The starting design is a 119-residue nanobody for which the modelling finds no reliable position on its target, an ADP-ribosyltransferase exoenzyme from Pseudomonadota (possibly a single domain of it). All structures here are predicted, and binding outcomes are computed from them rather than measured.

Target sequence: MNHHQAFKAHLDTLPHGVDILRVCKSYKTAEDDYAFELNGRLKAGLPLERFFSDLPHLKKLIGATPTDTITLFRMTSEAEFSVPLLQALEGTFTYQAFMSTTSDINELGKFIPLSGAPLILEIECPPGMAFAPIDFISGIKEGEYLLGCGTKFRMTSDPQALSVEQAKEYASGRSDLRLIKLKVVENPPYIEPDSLLQISV

Starting nanobody: EVQLVESGGGVVQPGGSLRLSCAASGFTFSDFAMSWVRQAPGKGPEWVSRISGSGGTTYYADSVKGRFTISRDNSKNTLYLQMNSLRPEDTALYYCARWSPIFDLFSSSSQGTLVTVSS

Predicted starting complex, target first:
């Protein structure tokens, strides 16, 4: 059993596991703009509204940690990530929204940002840092790991231009793409470290 | 394997109409929001329209509101874009895309279908 399926089995054993799985599906499929609106409200500090009763279940979804450091990837844009980049000049920053990532860098080559200068985040997630392996939803296998809202990161490199070889592999030859290395350094305050399911990745 | 195959593009005069189709396979189509994206020659991609998994909610870029209609038939795993009152600035390669939260973006693995609006 792969660890995404093992995590699903774990969620099935929890109190309110049905609600946790429901909100996981709503987030992953963007039902009625779920992930767009939720993350927008979190980033802007706006009232949660329809998400008020769901947010505790989404927080409980973030219930695993790796036994060894795993590298995770995300494609975004410099415009979307501009505030975290400024905060990172002070050492660390907290990302207020949930952050979807993939363990498979080859998934990045399937996506091209629609606006802004594209930016790859390469994220080291060490043991003790919380995530959710959620590749069990709707038959899609993208190597997806969800990081909780309020996760704290350190930028461990300045933005770097991709090599010609990397740009061909990850970015369809785009020369304007940059890469930043990050490390997860602190869980959100709602994470109980002793409650995390240990996952051998 | 996720597959998206567009069709229905062609050459049309200004003011004309076209209907694009996107056949989807390899995933639970009705679970996912879908979009049309276009890329004009020499420009970056532009989002055109989005529809919820059920089809109950639709969204449009300001540049196409009132002229384009997105729809889906979940029993046929097919997404549609009805384009009316076409203008030369609508000339682009059009492709459909599935939502993916991993990238905060839309994903397309297809070649698209070319729409040319020219007198």
């Amino acid at each position: 059993m792969n660890h995404h399926q093992a995590f699903k089995a774990h969620l099935d054993t929890l109190p309110h596991g049905v609600d946790i799985l429901r909100v996981c599906k709503s987030y992953k499929t963007a039902e009625d703009d779920y992930a767009f609106e939720l993350n927008g409200r979190l980033k802007a500090g706006l009232p949660l509204e329809r998400f008020f009763s769901d947010l505790p279940h989404l927080k409980k979804l973030i219930g695993a940690t790796p036994t060894d450091t795993i590298t995770l990837f995300r494609m975004t844009s410099e415009a979307e990530f501009s505030v975290p980049l400024l905060q990172a000049l002070e050492g660390t920053f907290t990302y207020q929204a949930f952050m979807s990532t993939t363990s498979d860098i080859n998934e990045l080559g399937k996506f091209i940002p629609l606006s802004g200068a594209p930016l790859i985040l390469e994220i080291e997630c060490p043991p003790g840092m919380a995530f959710a392996p959620i590749d069990f939803i709707s038959g899609i296998k993208e190597g997806e790991y969800l990081l909780g809202c309020g996760t704290k990161f350190r930028m461990t490199s300045d933005p770097q231009a991709l090599s010609v070889e990397q740009a061909k592999e990850y970015a369809s030859g785009r020369s304007d793409l940059r890469l930043i290395k990050l490390k997860v350094v602190e869980n959100p305050p709602y994470i109980e470290p002793d409650s995390l399911l240990q996952i051998s990745v | 394997e996720v597959q998206l195959v567009e069709s229905g593009g062609g050459v049309v005069q200004p003011g004309g109409s076209l209907r694009l189709s996107c056949a989807a396979s390899g995933f639970t189509f009705s679970d996912f929001a879908m979009s049309w994206v276009r890329q004009a020659p020499g420009k970056g991609p532009e989002w055109v329209s989005r529809i919820s998994g059920s089809g109950g909610t639709t969204y449009y870029a300001d540049s196409v509101k009132g002229r384009f209609t997105i729809s889906r038939d979940n029993s046929k795993n097919t997404l549609y874009l009805q384009m009316n009152s076409l203008r030369p600035e609508d000339t682009a390669l059009y492709y459909c895309a599935r939502w993916s939260p991993i990238f905060d973006l839309f994903s397309s693995s297809s070649q698209g279908t070319l729409v040319t609006v020219s007198s």

Numbering runs sequentially along each chain rather than by an antibody scheme. Every substitution is in the binder, and each mutant is built on, and compared with, the best design so far.

## Mutant 1: Thr28→Ser

This substitution removes a methyl group from Thr28, which has no assignable partners while the pose is uncertain. Introduce it and what you get is essentially no shift in predicted binding. Ser28 only grazes target Ser138, suggesting that the methyl matters little. Thr28 stays.

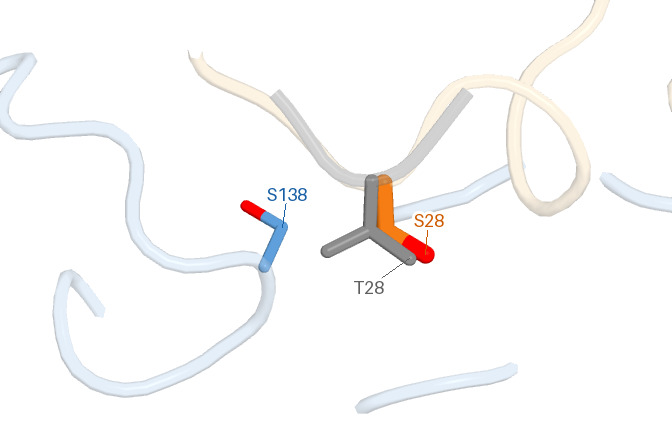
Thr28→Ser beside target Ser138, with the old side chain gray, the new one orange and the target blue. Dashes in these pictures mark polar contacts in a single prediction; the description keeps to bonds found in a majority of the models.

## Mutant 2: Arg98→Asp

Here the charge of Arg98, whose partners are also undefined, is reversed. Think of this as a predicted downgrade to binding. The binder remains unplaced, so contacts cannot explain the result.

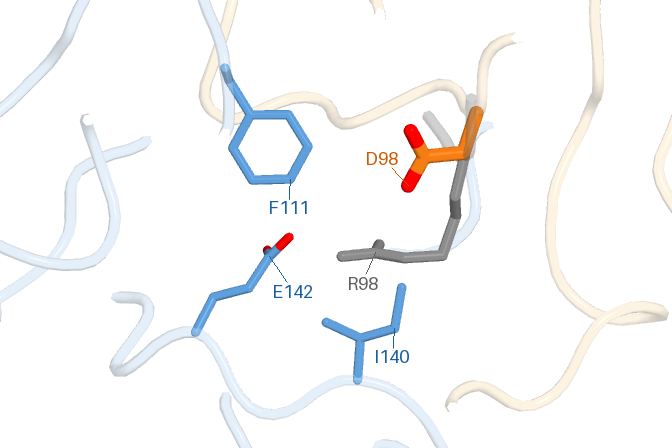
Arg98→Asp with target Phe111, Ile140 and Glu142.

## Mutant 3: Trp99→Phe/Ile102→Arg

One substitution shrinks an aromatic side chain and the other replaces a hydrocarbon with a charge; neither old residue has established contacts. The pair likely disfavors complex formation, according to the prediction. No dependable pose emerges, and the two effects cannot be separated.

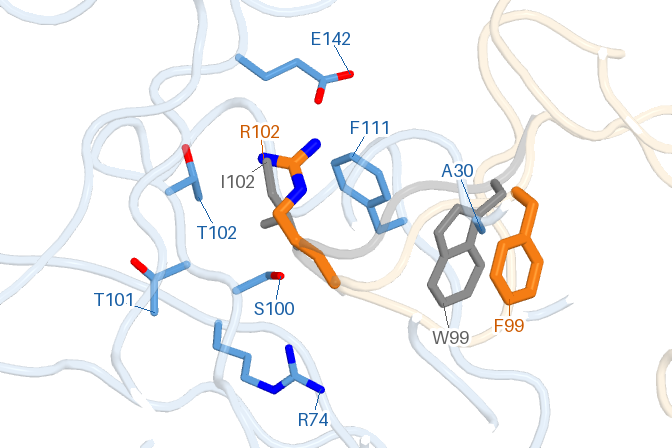
Trp99→Phe/Ile102→Arg with target residues including Ala30, Arg74, Thr102 and Glu142.

## Mutant 4: Arg50→Gly

Arg50, with no assigned partner, loses its whole side chain. Predicted affinity following this substitution, with the starting design as reference, decreases. The side chain may contribute something, but the pose is too uncertain to show what.

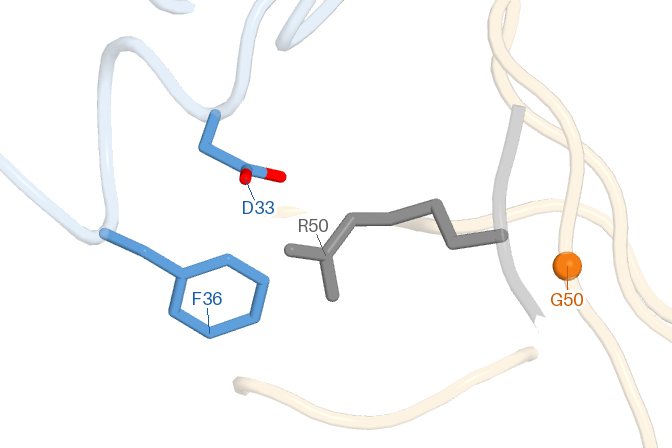
Arg50→Gly with target Asp33 and Phe36.

## Mutant 5: Ile102→Glu/Asp104→Trp

Two residues of the binder's third variable loop, both without defined contacts, give way to an acid and a large aromatic. For this mutant, predicted affinity falls. There is still no settled interface to interpret, and the starting design remains the best so far.

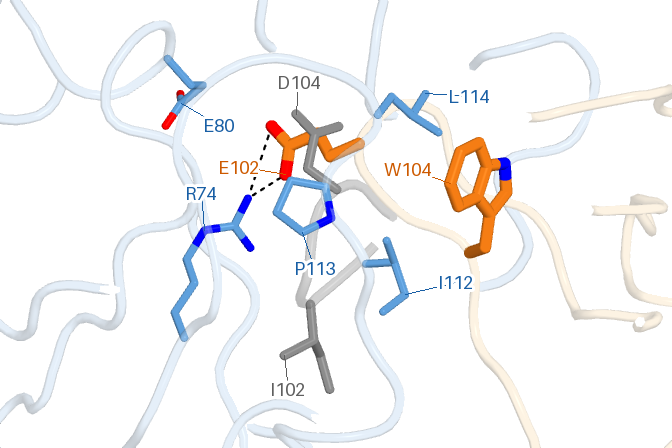
Ile102→Glu/Asp104→Trp, with the old binder laid onto the new pose, near target Arg74, Glu80 and Ile112 to Leu114.

## Mutant 6: Asp104→Gly

Asp104, its surroundings still undefined, is now cut back to glycine. Make this substitution and what you get is an improvement in predicted binding. The binder now has an interpretable pose, although Gly104 makes no consistent target contact. Removing an unfavorable charge or letting the loop bend differently could explain the gain. Gly104 is carried forward.

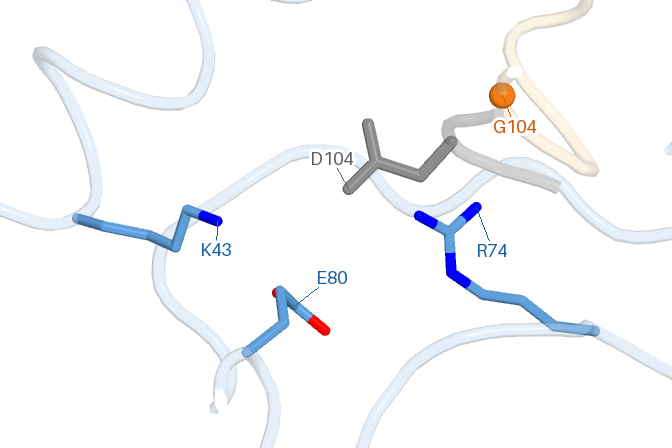
Asp104→Gly with target Lys43, Arg74 and Glu80.

## Mutant 7: Arg50→Asn

In the best design so far, Arg50 forms a salt bridge with target Asp33. Think of its replacement by asparagine as a downgrade to predicted binding. The pose becomes uncertain again. Asparagine, like glycine earlier, lacks arginine's reach and positive charge, which plausibly accounts for both losses.

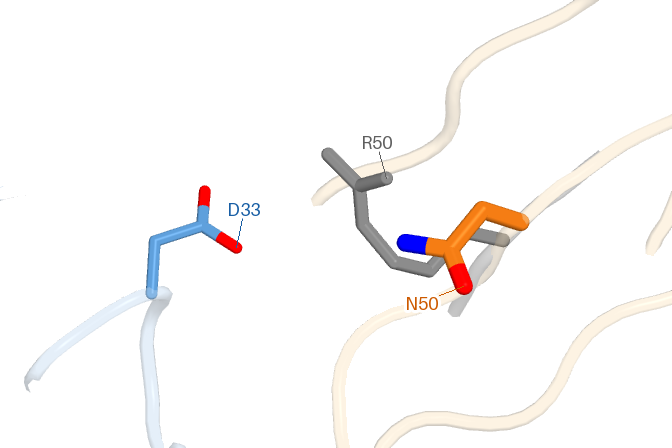
Arg50→Asn with target Asp33.

## Mutant 8: Arg98→Leu

Arg98 lies against target Ile140 and forms a salt bridge with target Glu142. Leucine here is predicted to disfavor complex formation. The mutant has no reliable placement. Leucine could supply nonpolar contact, but neither it nor the earlier aspartate complements a glutamate, so the positive charge probably matters.

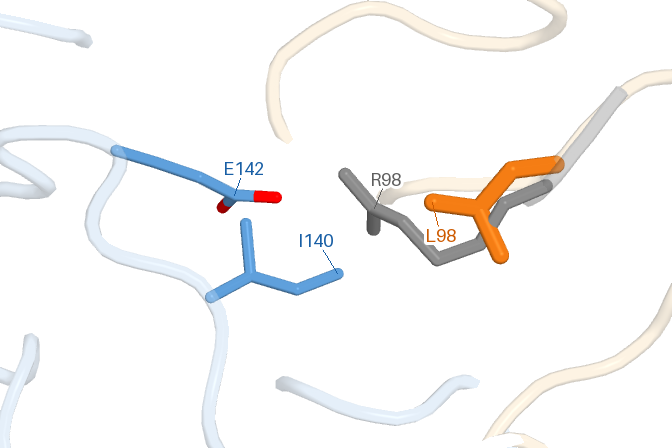
Arg98→Leu with target Ile140 and Glu142.

## Mutant 9: Pro101→Ser

Pro101 rests on target Ser100, and its backbone hydrogen-bonds to target Arg74. Following the change to serine, predicted affinity increases. Ser101 keeps the backbone bond, hydrogen-bonds to target Ser100 and contacts target Tyr27, although binder Tyr59 loses its hydrogen bond to target Asp33. The new hydroxyl and release from proline's rigid ring may both help the loop fit. Ser101 is carried forward.

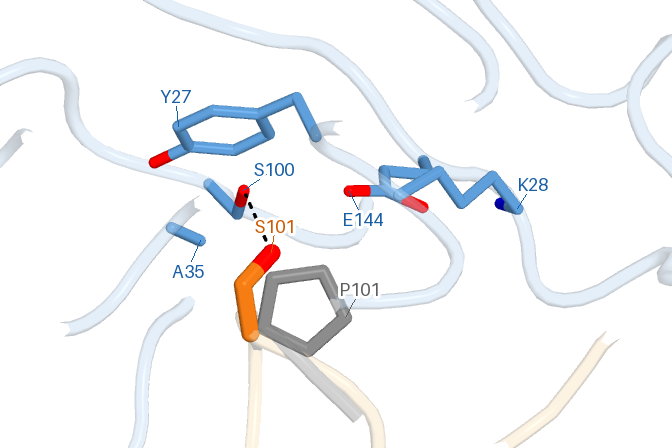
Pro101→Ser with target Tyr27, Lys28, Ala35, Ser100 and Glu144.

## Mutant 10: Ser107→Asp

Ser107 brushes target Lys110 and Ile112. For the aspartate mutant, computed affinity relative to the best design so far falls. Asp107 makes the same faint contacts and no salt bridge, while binder Ser101 gains a backbone hydrogen bond to target Ser100. A nearby lysine does not guarantee an ion pair, and the carboxylate may lose contact with water without compensation.

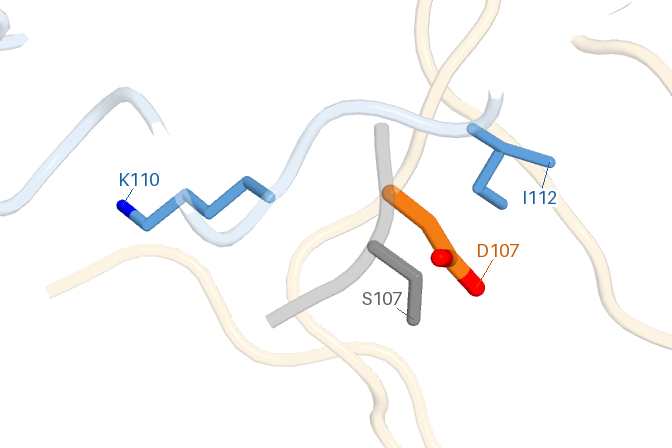
Ser107→Asp with target Lys110 and Ile112.

## Mutant 11: Ser100→Arg/Ser108→Asp

Binder Ser100 just reaches target Glu142, and binder Ser108 skims target Lys110. Introduce a complementary charge at each and what you get is a decline in predicted binding.

Salt bridges do form, from Arg100 to target Glu107 and Glu142 and from Asp108 to target Lys110. Binder Asp31 also engages target Thr29, and binder Tyr59 regains its bond to target Asp33. However, binder Ser101 loses its backbone bond to target Arg74, and binder Ile102 comes away from target Thr102 and Glu142. The new pairs seem not to repay this disturbance of the loop, and both serines stay.

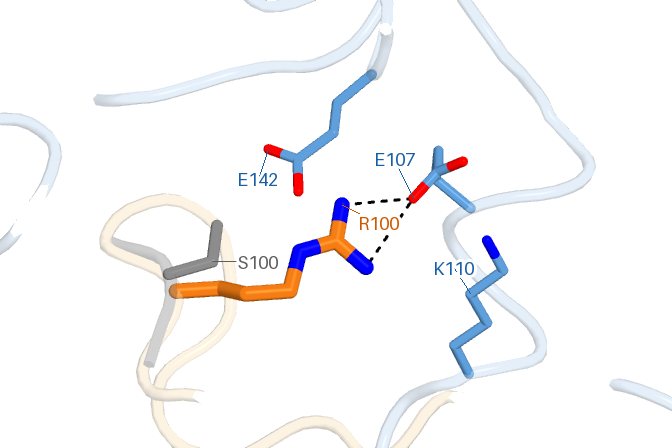
Ser100→Arg with target Glu107, Lys110 and Glu142.

## Mutant 12: Phe27→Arg/Trp99→Ser

Phe27 leans on target Ile140, while Trp99 covers target Thr29, Ala30 and Phe36. Think of this pair of substitutions as a major predicted downgrade. The binder can no longer be placed with confidence. Losing two aromatic packing surfaces is the likely cause, though either could dominate.

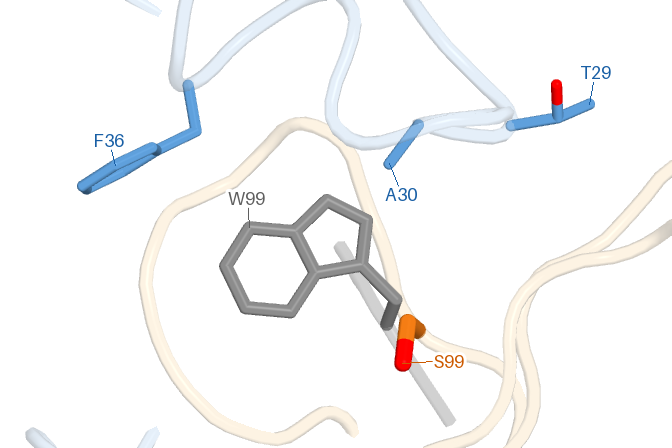
Trp99→Ser with target Thr29, Ala30 and Phe36.

## Mutant 13: Ser101→Tyr/Ser107→Glu

Ser101 engages target Tyr27, Arg74 and Ser100, and Ser107 sits at the edge of target Lys110 and Ile112. Together, these substitutions are predicted to strongly disfavor complex formation. No trustworthy pose remains. Tyrosine may crowd its site, and glutamate may repeat the problem of aspartate at 107.

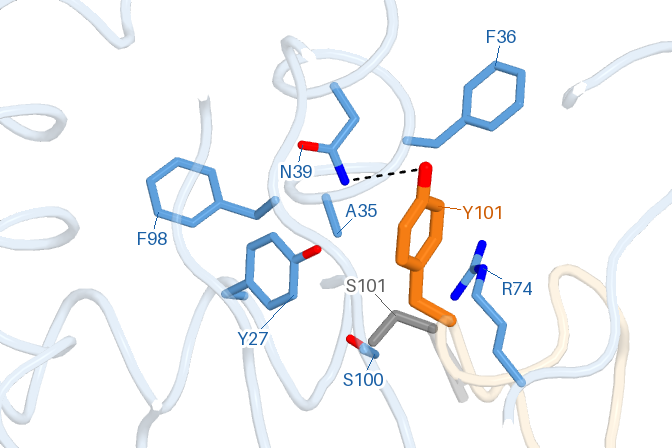
Ser101→Tyr with target residues including Tyr27, Ala35, Arg74 and Ser100.

## Mutant 14: Arg98→Tyr/Ile102→Arg

Arg98 contacts target Ile140 and Glu142, while Ile102 nestles against target Ser100, Thr101, Thr102, Glu142 and Glu144. Following both substitutions, predicted affinity decreases sharply. The pose is lost. Tyrosine cannot replace the salt bridge, and arginine may fit poorly in isoleucine's space despite the nearby acids, but their shares of the loss are unknown.

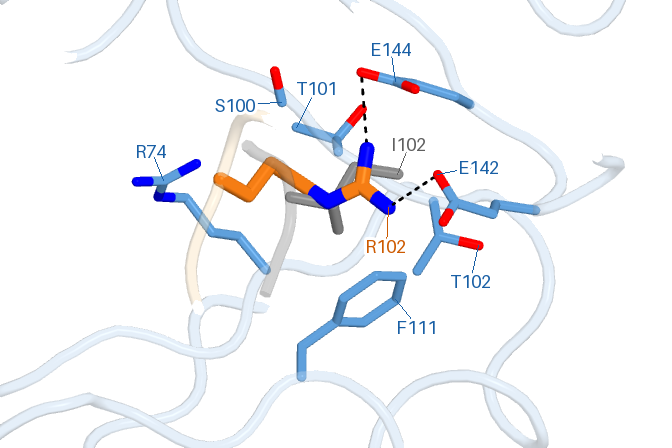
Ile102→Arg with target residues including Ser100, Thr101, Thr102, Glu142 and Glu144.

## Mutant 15: Leu105→Asn/Ser107→Ala

Leu105 lies against target Leu114, and Ser107 lightly touches target Lys110 and Ile112. For this mutant, predicted affinity rises greatly.

Asn105 only grazes target Leu114, whereas Ala107 now settles against target Lys110. Binder Ser101 gains contact with target Lys28, and binder Gly53 loses a backbone hydrogen bond to target Glu31. A methyl group may suit lysine's hydrocarbon stem better than a hydroxyl or carboxylate does, but neither substitution is tested alone. Both are carried forward.

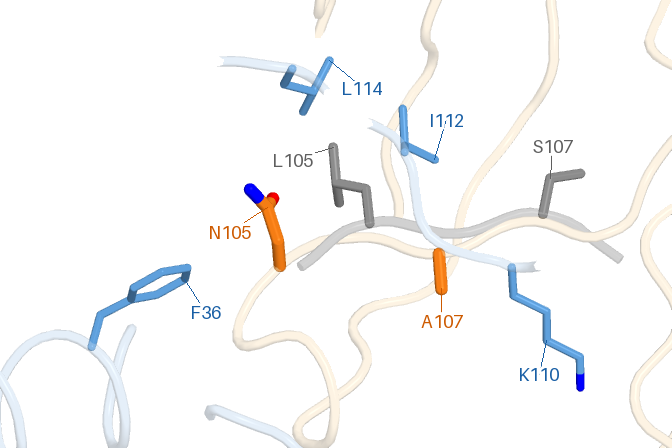
Leu105→Asn/Ser107→Ala, with the old binder laid onto the new pose, near target Phe36, Lys110, Ile112 and Leu114.

## Mutant 16: Ser101→His

Ser101 now contacts target Lys28 and hydrogen-bonds to target Glu144. Introduce histidine and what you get is a steep decline in predicted binding. His101 meets target Tyr27 and Lys28 and bonds through its backbone to target Arg74, but the Glu144 bond is gone. Farther away, binder Val37 loses target Ile112, and binder Pro45 loses target Pro113 and Leu114. Accommodating the rigid ring may tilt the nanobody's framework off that nonpolar patch.

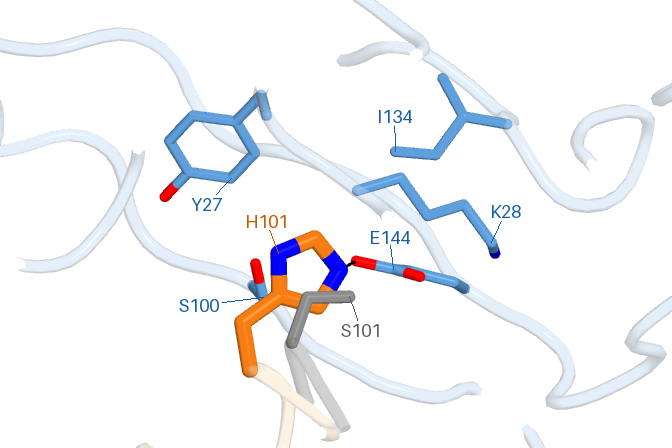
Ser101→His with target Tyr27, Lys28, Ser100, Ile134 and Glu144.

## Mutant 17: Ala33→Gln/Ser101→Met

Ala33 scarcely reaches target Thr29, and Ser101 contacts target Lys28 and Glu144. In the model, this pair of substitutions likely favors complex formation.

Gln33 hydrogen-bonds to the backbone of target Ala30. Met101 fits against target Tyr27, Lys28 and Ala35, with a backbone bond to target Arg74. Binder Trp47 and Trp99 lose contact with target Leu114 and Thr29, respectively. Glutamine's reach may help, as may methionine's ability to bend into a space that seems awkward for rings. Neither can be credited separately, and both are carried forward.

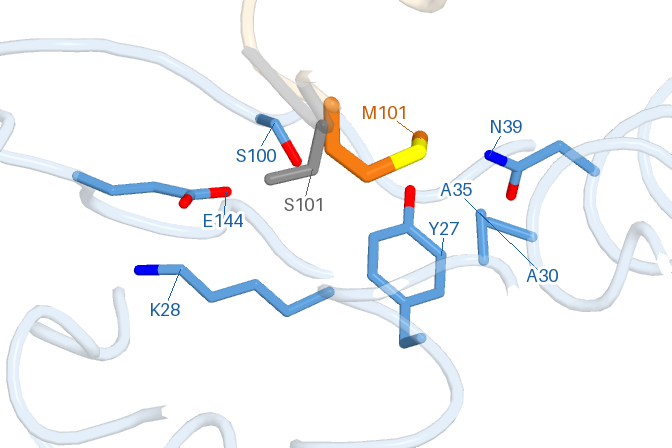
Ser101→Met with target residues including Tyr27, Lys28 and Ala35.

## Mutant 18: Arg50→Tyr

Arg50 still pairs with target Asp33. Following its replacement by tyrosine, predicted affinity decreases. Tyr50 finds no lasting partner, although binder Ser100 gains a hydrogen bond to target Glu142. As with glycine and asparagine, the missing positive charge is the likely reason. Arg50 stays.

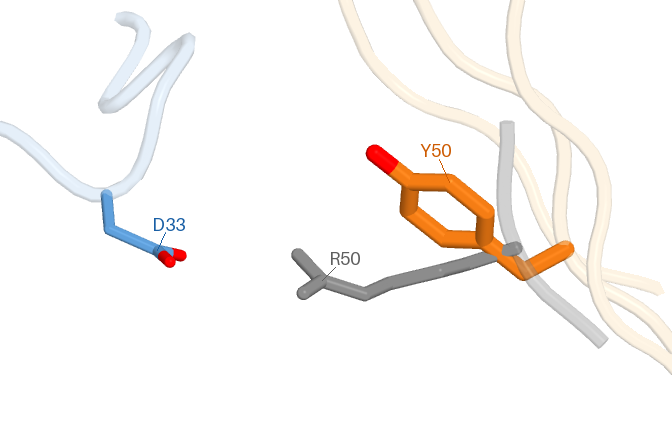
Arg50→Tyr with target Asp33.

## The resulting design and what the target wants

The best design overall is mutant 17, which differs from the start by Ala33→Gln/Pro101→Met/Asp104→Gly/Leu105→Asn/Ser107→Ala. Its predicted binding is far better than that of the starting design, and its interface is modelled with confidence.

Final sequence: EVQLVESGGGVVQPGGSLRLSCAASGFTFSDFQMSWVRQAPGKGPEWVSRISGSGGTTYYADSVKGRFTISRDNSKNTLYLQMNSLRPEDTALYYCARWSMIFGNFASSSQGTLVTVSS

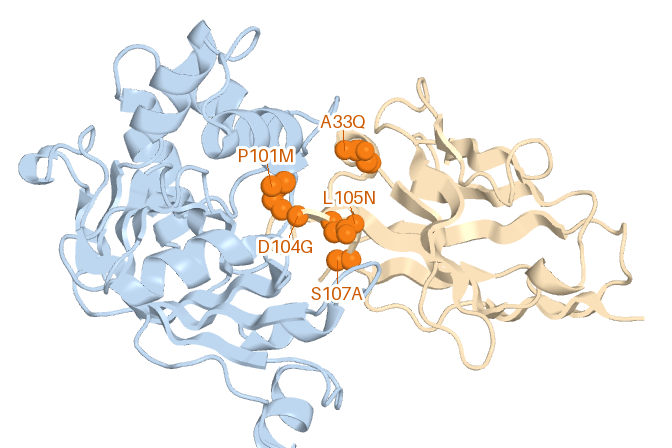
The whole final complex, with the target pale blue, the binder pale orange and side chains that differ from the start as orange spheres.

The predictions favor a closely packed, largely nonpolar third loop. Binder Trp99 rests on target Ala30; Met101 on target Tyr27, Lys28 and Ala35; Ile102 on target Thr102, Glu142 and Glu144; and Phe103 on target Met75, Leu108, Lys110 and Phe111. The binder's backbone at 101 and 102 hydrogen-bonds to target Arg74. Glycine is favored at 104, as is alanine at 107 together with asparagine at 105.

Around this loop, the predictions favor arginines at binder positions 50 and 98, paired with target Asp33 and Glu142. Binder Gln33 reaches the target's backbone, binder Phe27 and Phe32 cover target Ile140, and the polar binder residues Thr28 and Asp31 bond to target Ser138. On the framework, Val37, Pro45 and Tyr95, though never varied, offer nonpolar surface to the target's Ile112 to Leu114 stretch.

The predictions argue against replacing either arginine, placing an aromatic ring at 101 or putting an acid at 107. Less certainly, since the evidence comes from paired substitutions, they disfavor a charge at 102, loss of the aromatics at 27 and 99, and extra salt bridges gained at the expense of the loop's packing.